Scientist: What is the target, and where does the nanobody sit on it?

Colleague: It is a Demequina protein containing the C-terminal domain of a TetR family transcriptional regulator. The site is a helical surface rich in charged side chains.

Scientist: Here is the target sequence: MTFCANAVTSPRLAQARRESHIELRRLLYGVLAEAREDGDLAAGLVDSAIVDDWVTLVDGASVQALLEGPSEGLKARQEAQAERFLEGLRAT

And here is the starting nanobody: QVQLVESGGGLVQAGGSLRLSCAASGSTFPFYNMGWYRQAPGKQRELVAAIFPGDITDYADSVKGRFTLSRDNAKNTVYLQMNSLKPEDTAVYYCNVLRRRTYWGQGTQVTVSS

Predicted structure:
Amino acid sequence: MTFCANAVTSPRLAQARRESHIELRRLLYGVLAEAREDGDLAAGLVDSAIVDDWVTLVDGASVQALLEGPSEGLKARQEAQAERFLEGLRAT
Amino acid sequence: QVQLVESGGGLVQAGGSLRLSCAASGSTFPFYNMGWYRQAPGKQRELVAAIFPGDITDYADSVKGRFTLSRDNAKNTVYLQMNSLKPEDTAVYYCNVLRRRTYWGQGTQVTVSS
């Protein structure tokens, strides 16, 4: 349950983004470690590659919001993008 | 429960070096997400270095090239080597582990005189 699309928009993650990329990366590694303990990740995944892709997704979402302005349509599209990314990581 | 003990703080002249140690309890130490934070008087605590599973390290811009974080799995200890120290590095340094929640050490004082 902690491994879901709304974690991308959580207050904790938003705080980490404002502080630095090091805080963001650290938080994401923590989420992955918990998902592994819970059995939620597919086999054969490399944590550093996942974190790099996740940071790219988060940064891209921020740029889209800056350039387009916030809207319900943009938010829905970004949540769908996050859901697709996370679904690719889940154990079957 | 993770227990953390920092050591190695002290007084040093600008340009000098110190090595901080953080000994951790627990059988899964090689997989710990460990970090060093610092807090100067009147300032917000900031993350300066972190080490992840696979010994991947990351550093704040203010310490890159001067600080090096390493891990000794046989001793369940991380080391923060701090070189080319500046007065603005003066702070209490805390190590922590992020594992479901954050576990903190007691802190060790680093003072850099000009």

How do they meet?

Colleague: The structures and outcomes I describe are all computational predictions, not measurements. Numbering is sequential along each chain, with no antibody scheme. Binder N33, F52, N96 and L98 surround target R26, and the framework's Y37 and L47 meet target E23. Binder D58 pairs with target R25, while R99 and R100 in CDR3 face the target's acidic patch of E34, E37 and D38.

Scientist: Call the best design so far the parent. Imagine a first step that adds P30R/F52Y/G54D/L98N. How does affinity compare?

Colleague: Predicted affinity is higher, so this becomes the parent. Binder Y52 keeps phenylalanine's contacts with target R26 and Y29 and adds R25. Binder N98 only grazes target R26, where leucine lay against R26 and L27, and positions 30 and 54 make no lasting contact. The tyrosine's extra reach may help, but the four mutations share the credit.

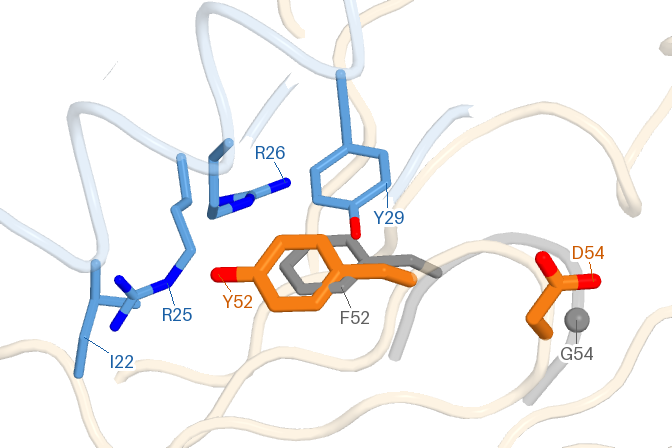
F52Y and G54D near target R25, R26 and Y29, with old side chains gray, new ones orange and target residues blue. Dashes in these pictures mark polar contacts in a single prediction; some don't hold up in repeat predictions, and the text doesn't count them.

Scientist: Can I order N33R/P53N without worrying about losing binding?

Colleague: No, predicted binding drops sharply, and the parent stays. Binder N33 hydrogen-bonds to target R26, and P53 rests on target Y29. The variant has no reliable placement, so I can only infer that a new arginine beside R26 brings repulsion or crowding.

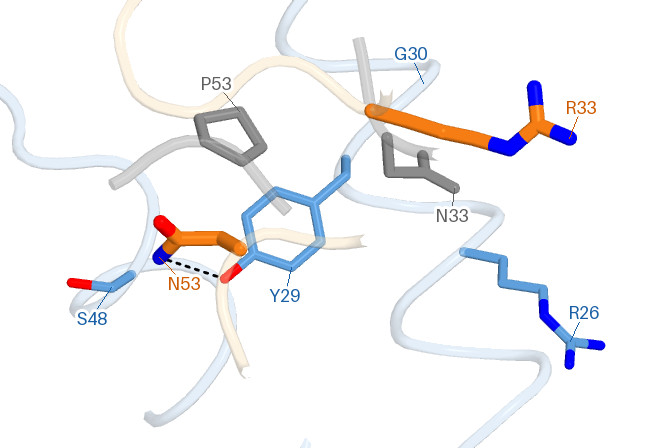
N33R and P53N with target R26, Y29, G30 and S48.

Scientist: Should Y52K/R99N go into the affinity-maturation round?

Colleague: No, it is predicted to undermine binding badly. It removes the binder's ring from target R25, R26 and Y29, along with the arginine that pairs with target E37. No convincing complex emerges, perhaps because lysine is a poor substitute for an aromatic ring beside two arginines.

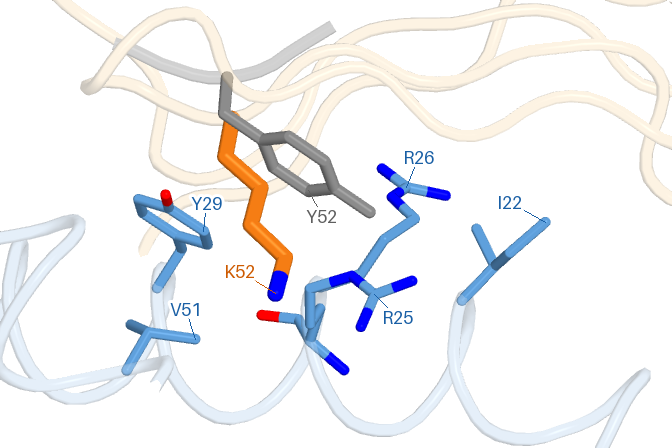
Y52K laid onto the parent's pose, near target R25, R26 and Y29.

Scientist: We are deciding what to keep. Should Y32I/N33S/G35N/A50V bind worse than the parent?

Colleague: Yes, far worse in the prediction, with no dependable binding position. Binder N33, G35 and A50 all border target R26. Shortening one and enlarging two may spoil the space that arginine occupies.

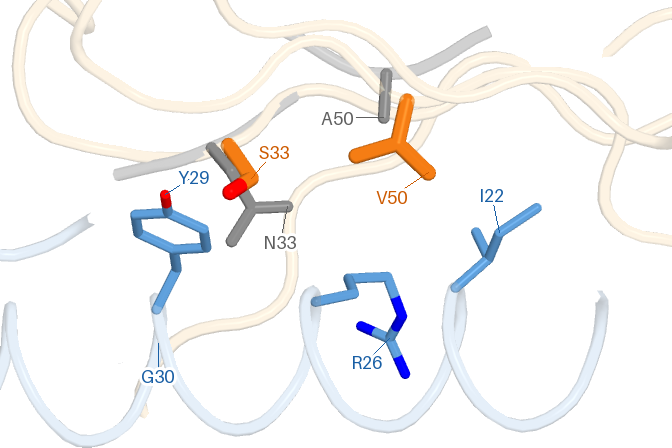
N33S and A50V with target I22, R26, Y29 and G30.

Scientist: Is it true that Y32M/D58I leaves binding unaffected?

Colleague: No, modelled binding drops. Binder I58 still touches target I22 but cannot make aspartate's salt bridge to R25, and M32 loses tyrosine's faint contact with target E37. A new bridge from binder D61 to target R18 apparently does not compensate.

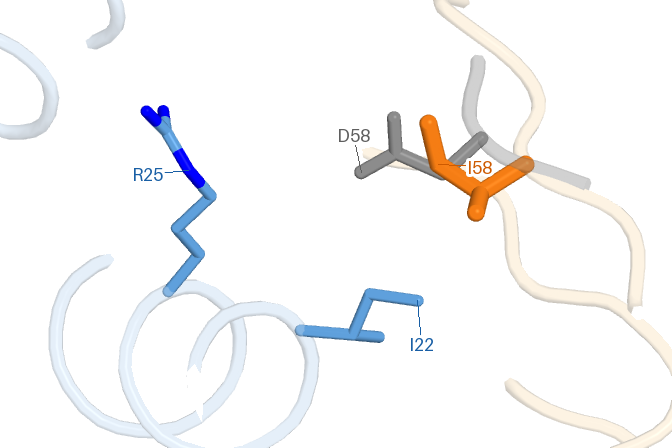
D58I beside target I22 and R25.

Scientist: Suppose the only difference from the parent is G35A/Y52L. What happens to affinity?

Colleague: It is predicted to be much lower, and the binder's placement becomes uncertain. Leucine lacks the flat ring that lies against target R25, R26 and Y29, while alanine adds a methyl group near R26. Either could be responsible.

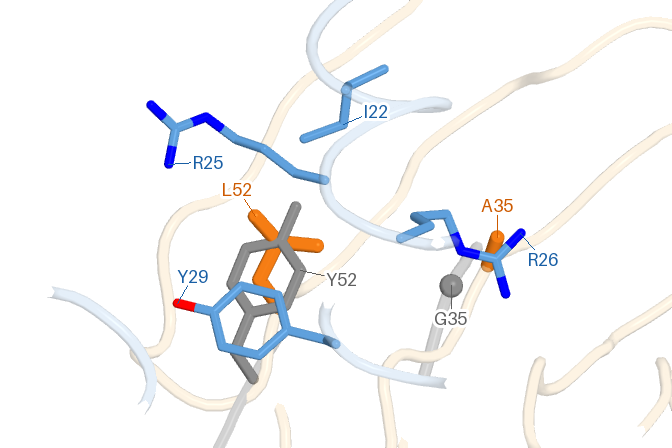
Y52L and G35A with target I22, R25, R26 and Y29.

Scientist: Is R30S/F31I/N33M/I56G safe to order?

Colleague: No, binding is expected to fall. Binder M33 has a backbone hydrogen bond to target R26 and leans on Y29 and G30, but gives up asparagine's side-chain bonding. Binder positions 31 and 56 lose light contacts with target A33, Y29 and S48, and position 30 stays uninvolved. No single cause can be separated out.

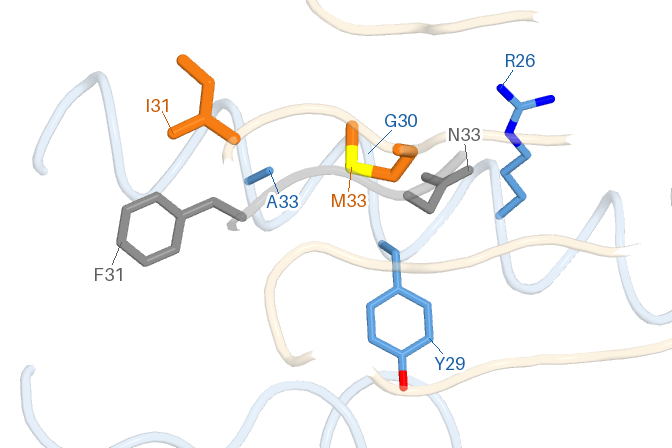
N33M and F31I with target R26, Y29, G30 and A33.

Scientist: Does P53N/R99A belong in the maturation round?

Colleague: Yes, it boosts predicted binding and becomes the parent. The mutated positions don't explain why: binder N53 only brushes target Y29, A33 and D47, where proline sat against Y29, and A99 loses the salt bridge to target E37. However, binder Y32 now settles onto target G30 and E34, and L47 onto target E23, so the interface may fit better overall.

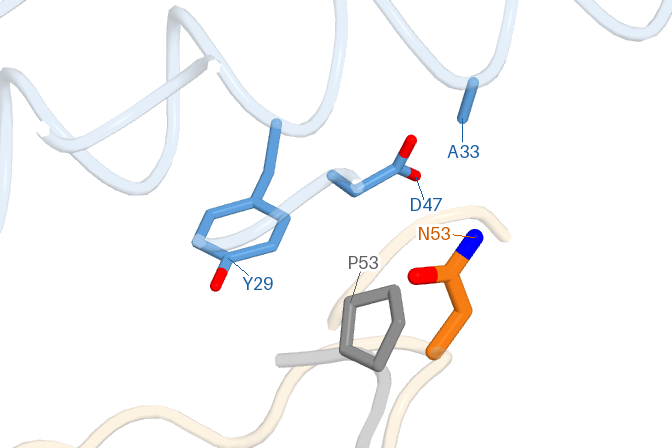
P53N with target Y29, A33 and D47.

Scientist: Should N33K/M34I/Y52F/N53S bind worse than this new parent?

Colleague: Yes, it is computed to bind far worse, with no settled position on the target. In the parent, binder N33 hydrogen-bonds to target R26 and Y52 covers target R25, R26 and Y29, while binder M34 and N53 make only glancing contacts. Lysine at 33 may repel R26, and losing the tyrosine's hydroxyl could add to the cost.

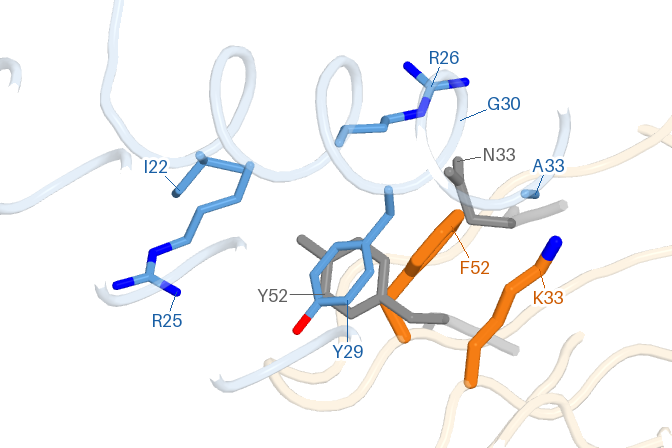
Y52F and N33K with target R25, R26, Y29 and G30.

Scientist: Would F31I/A99R leave binding unchanged?

Colleague: No, predicted binding weakens. Binder R99 regains its bridge to target E37, but Y32 comes off target G30 and E34. The arginine may compete with that packing. F31I could also matter, although neither side chain there holds a target contact.

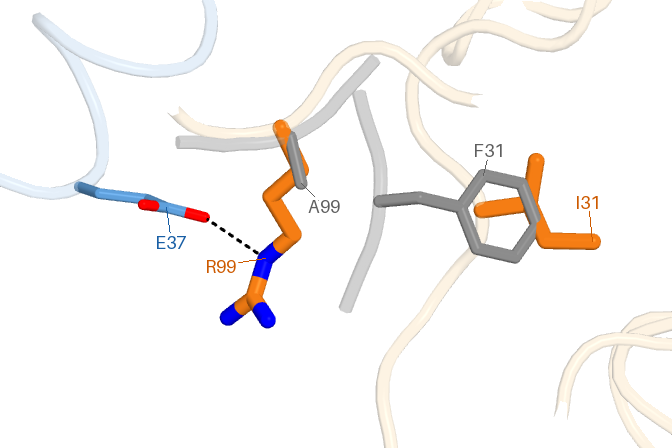
A99R and F31I with target E37.

Scientist: Picture the parent with Y32L/A50P/N53M/D54S. How does its affinity compare?

Colleague: Modelled affinity falls steeply, leaving no trustworthy complex. In the parent, Y32 spans target G30, A33, E34 and E37 and hydrogen-bonds to E37, which leucine's side chain cannot do. Binder N53 and D54 border target Y29, and A50 meets target R26. A proline at 50 might also distort the binder's strand.

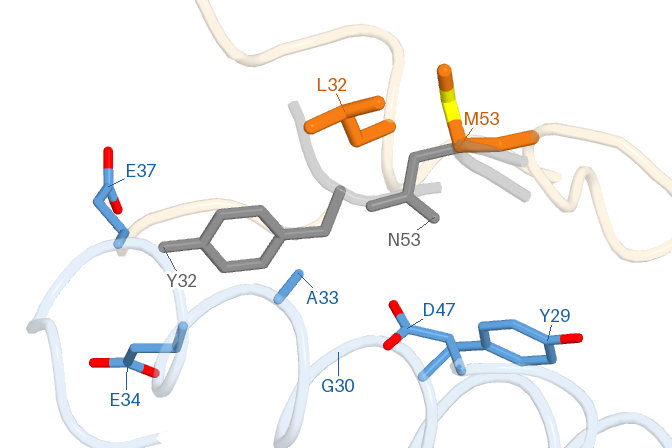
Y32L and N53M laid onto the parent's pose, near target Y29, G30, A33, E34, E37 and D47.

Scientist: Can I order I56Y/V97L and expect binding to hold?

Colleague: No, modelled binding declines. Binder Y56 presses on target R25 and S48, which isoleucine only skimmed, and N53 gains a hydrogen bond to target D47. But binder Y52 loses target R25, Y32 loses G30, and N96 and position 97 each give up a contact with target R26. The new side chains may displace their neighbours.

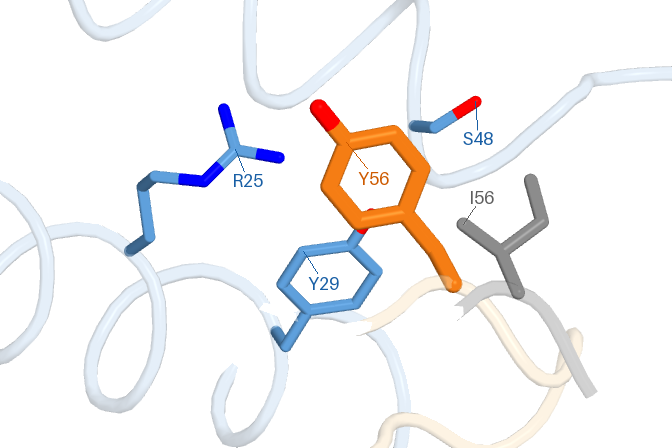
I56Y with target R25, Y29 and S48.

Scientist: Should Y32R/A50P/Y59N/N96R go forward into maturation?

Colleague: No, a large loss of binding is predicted, with no clear docking position. The binder loses the Y32 ring, a light touch from Y59 on target I22, and the N96 side chain that hydrogen-bonds to target R26. Arginine at 96 could repel R26, and proline at 50 is again a suspect.

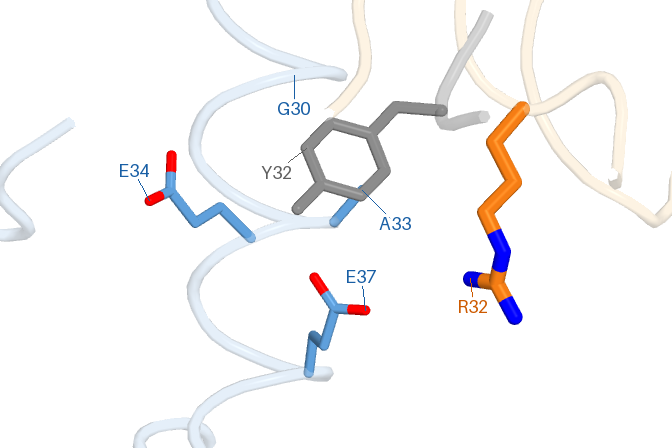
Y32R laid onto the parent's pose, near target G30, A33, E34 and E37.

Scientist: Should I expect F29S/N33M to bind worse than the parent?

Colleague: No, computed binding improves, and this becomes the parent. Binder M33 lies against target R26 in place of asparagine's hydrogen bonds, while binder position 29 has no stable contact either way. Binder Y52 gains a hydrogen bond to the R26 backbone, I56 meets target S48, and Y32 trades target E34 and its bond to E37 for Y29. Methionine may suit the arginine's hydrocarbon stem, but N33M also appears in an earlier losing step, so context or F29S may matter.

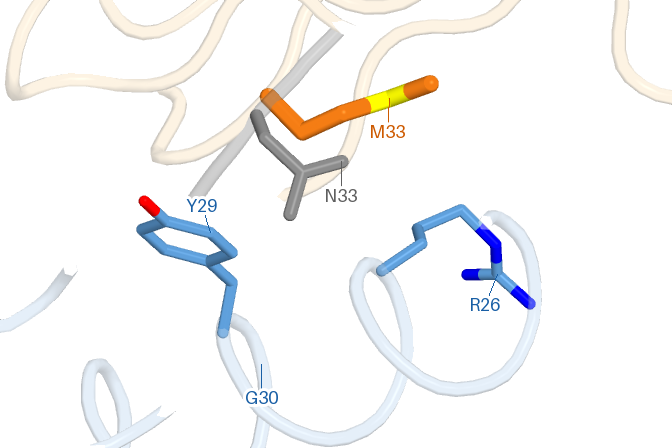
N33M with target R26, Y29 and G30.

Scientist: Is binding indifferent to I56S/T57I/N98D/T102S?

Colleague: No, it is predicted to drop, despite new polar contacts. Binder D98 forms a salt bridge with target R26, and S56 hydrogen-bonds to target Y29 instead of resting on S48. Binder I57 and S102 contribute little contact. Meanwhile binder Y52 and D54 lose their hydrogen bonds to target R26 and Y29, so the new bonds may merely replace established ones.

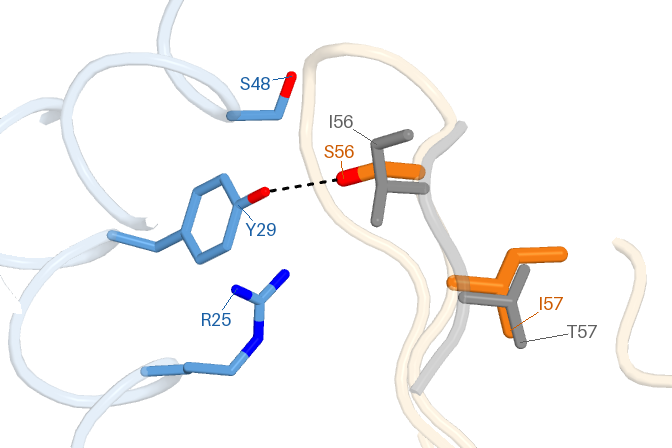
I56S and T57I with target R25, Y29 and S48.

Scientist: Imagine the parent changed only by D58G/R100G. Where does its affinity stand?

Colleague: It is predicted to be far lower, and no credible arrangement remains. Binder D58 bridges to target R25, and R100 to target E37 and D38. Glycines remove the charge pairing at both ends of the site and may loosen the backbone too.

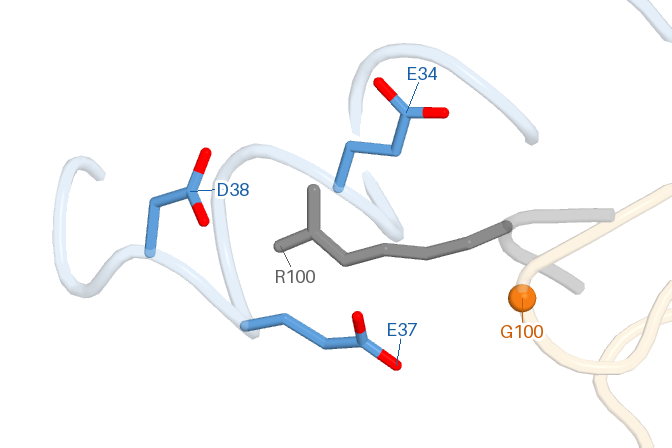
R100G laid onto the parent's pose, near target E34, E37 and D38.

Scientist: Which design comes out best overall?

Colleague: The one carrying F29S/P30R/N33M/F52Y/P53N/G54D/L98N/R99A. It is predicted to bind far better than the start, with moderate confidence in its interface.

Its sequence is: QVQLVESGGGLVQAGGSLRLSCAASGSTSRFYMMGWYRQAPGKQRELVAAIYNDDITDYADSVKGRFTLSRDNAKNTVYLQMNSLKPEDTAVYYCNVNARRTYWGQGTQVTVSS

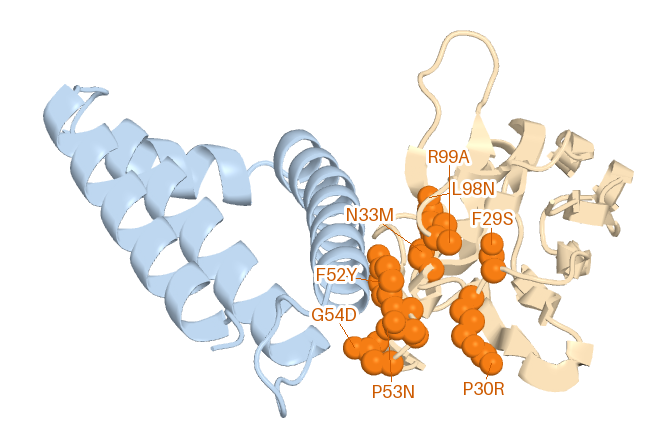
The final complex, with the target pale blue, the binder pale orange and side chains that differ from the start as orange spheres.

Scientist: So what does this target want from a binder?

Colleague: The predictions favor close packing around target R26 and Y29, flanked by complementary charges. On the binder, that means an aromatic ring at 52, tyrosine at 32, and methionine or asparagine at 33, depending on context. Acidic D58 faces target R25, and basic R100 faces target E37 and D38. Framework Y37 and L47 cover target I22, E23 and R26, while binder D54 bonds to target Y29 and I56 rests on target S48.

They disfavor variants with positive charge at binder 33, 52 or 96, larger residues at 35 or 50, or the flanking charges removed. An extra salt bridge need not help if neighbouring contacts are lost. Because every step combines mutations, each of these preferences remains an inference.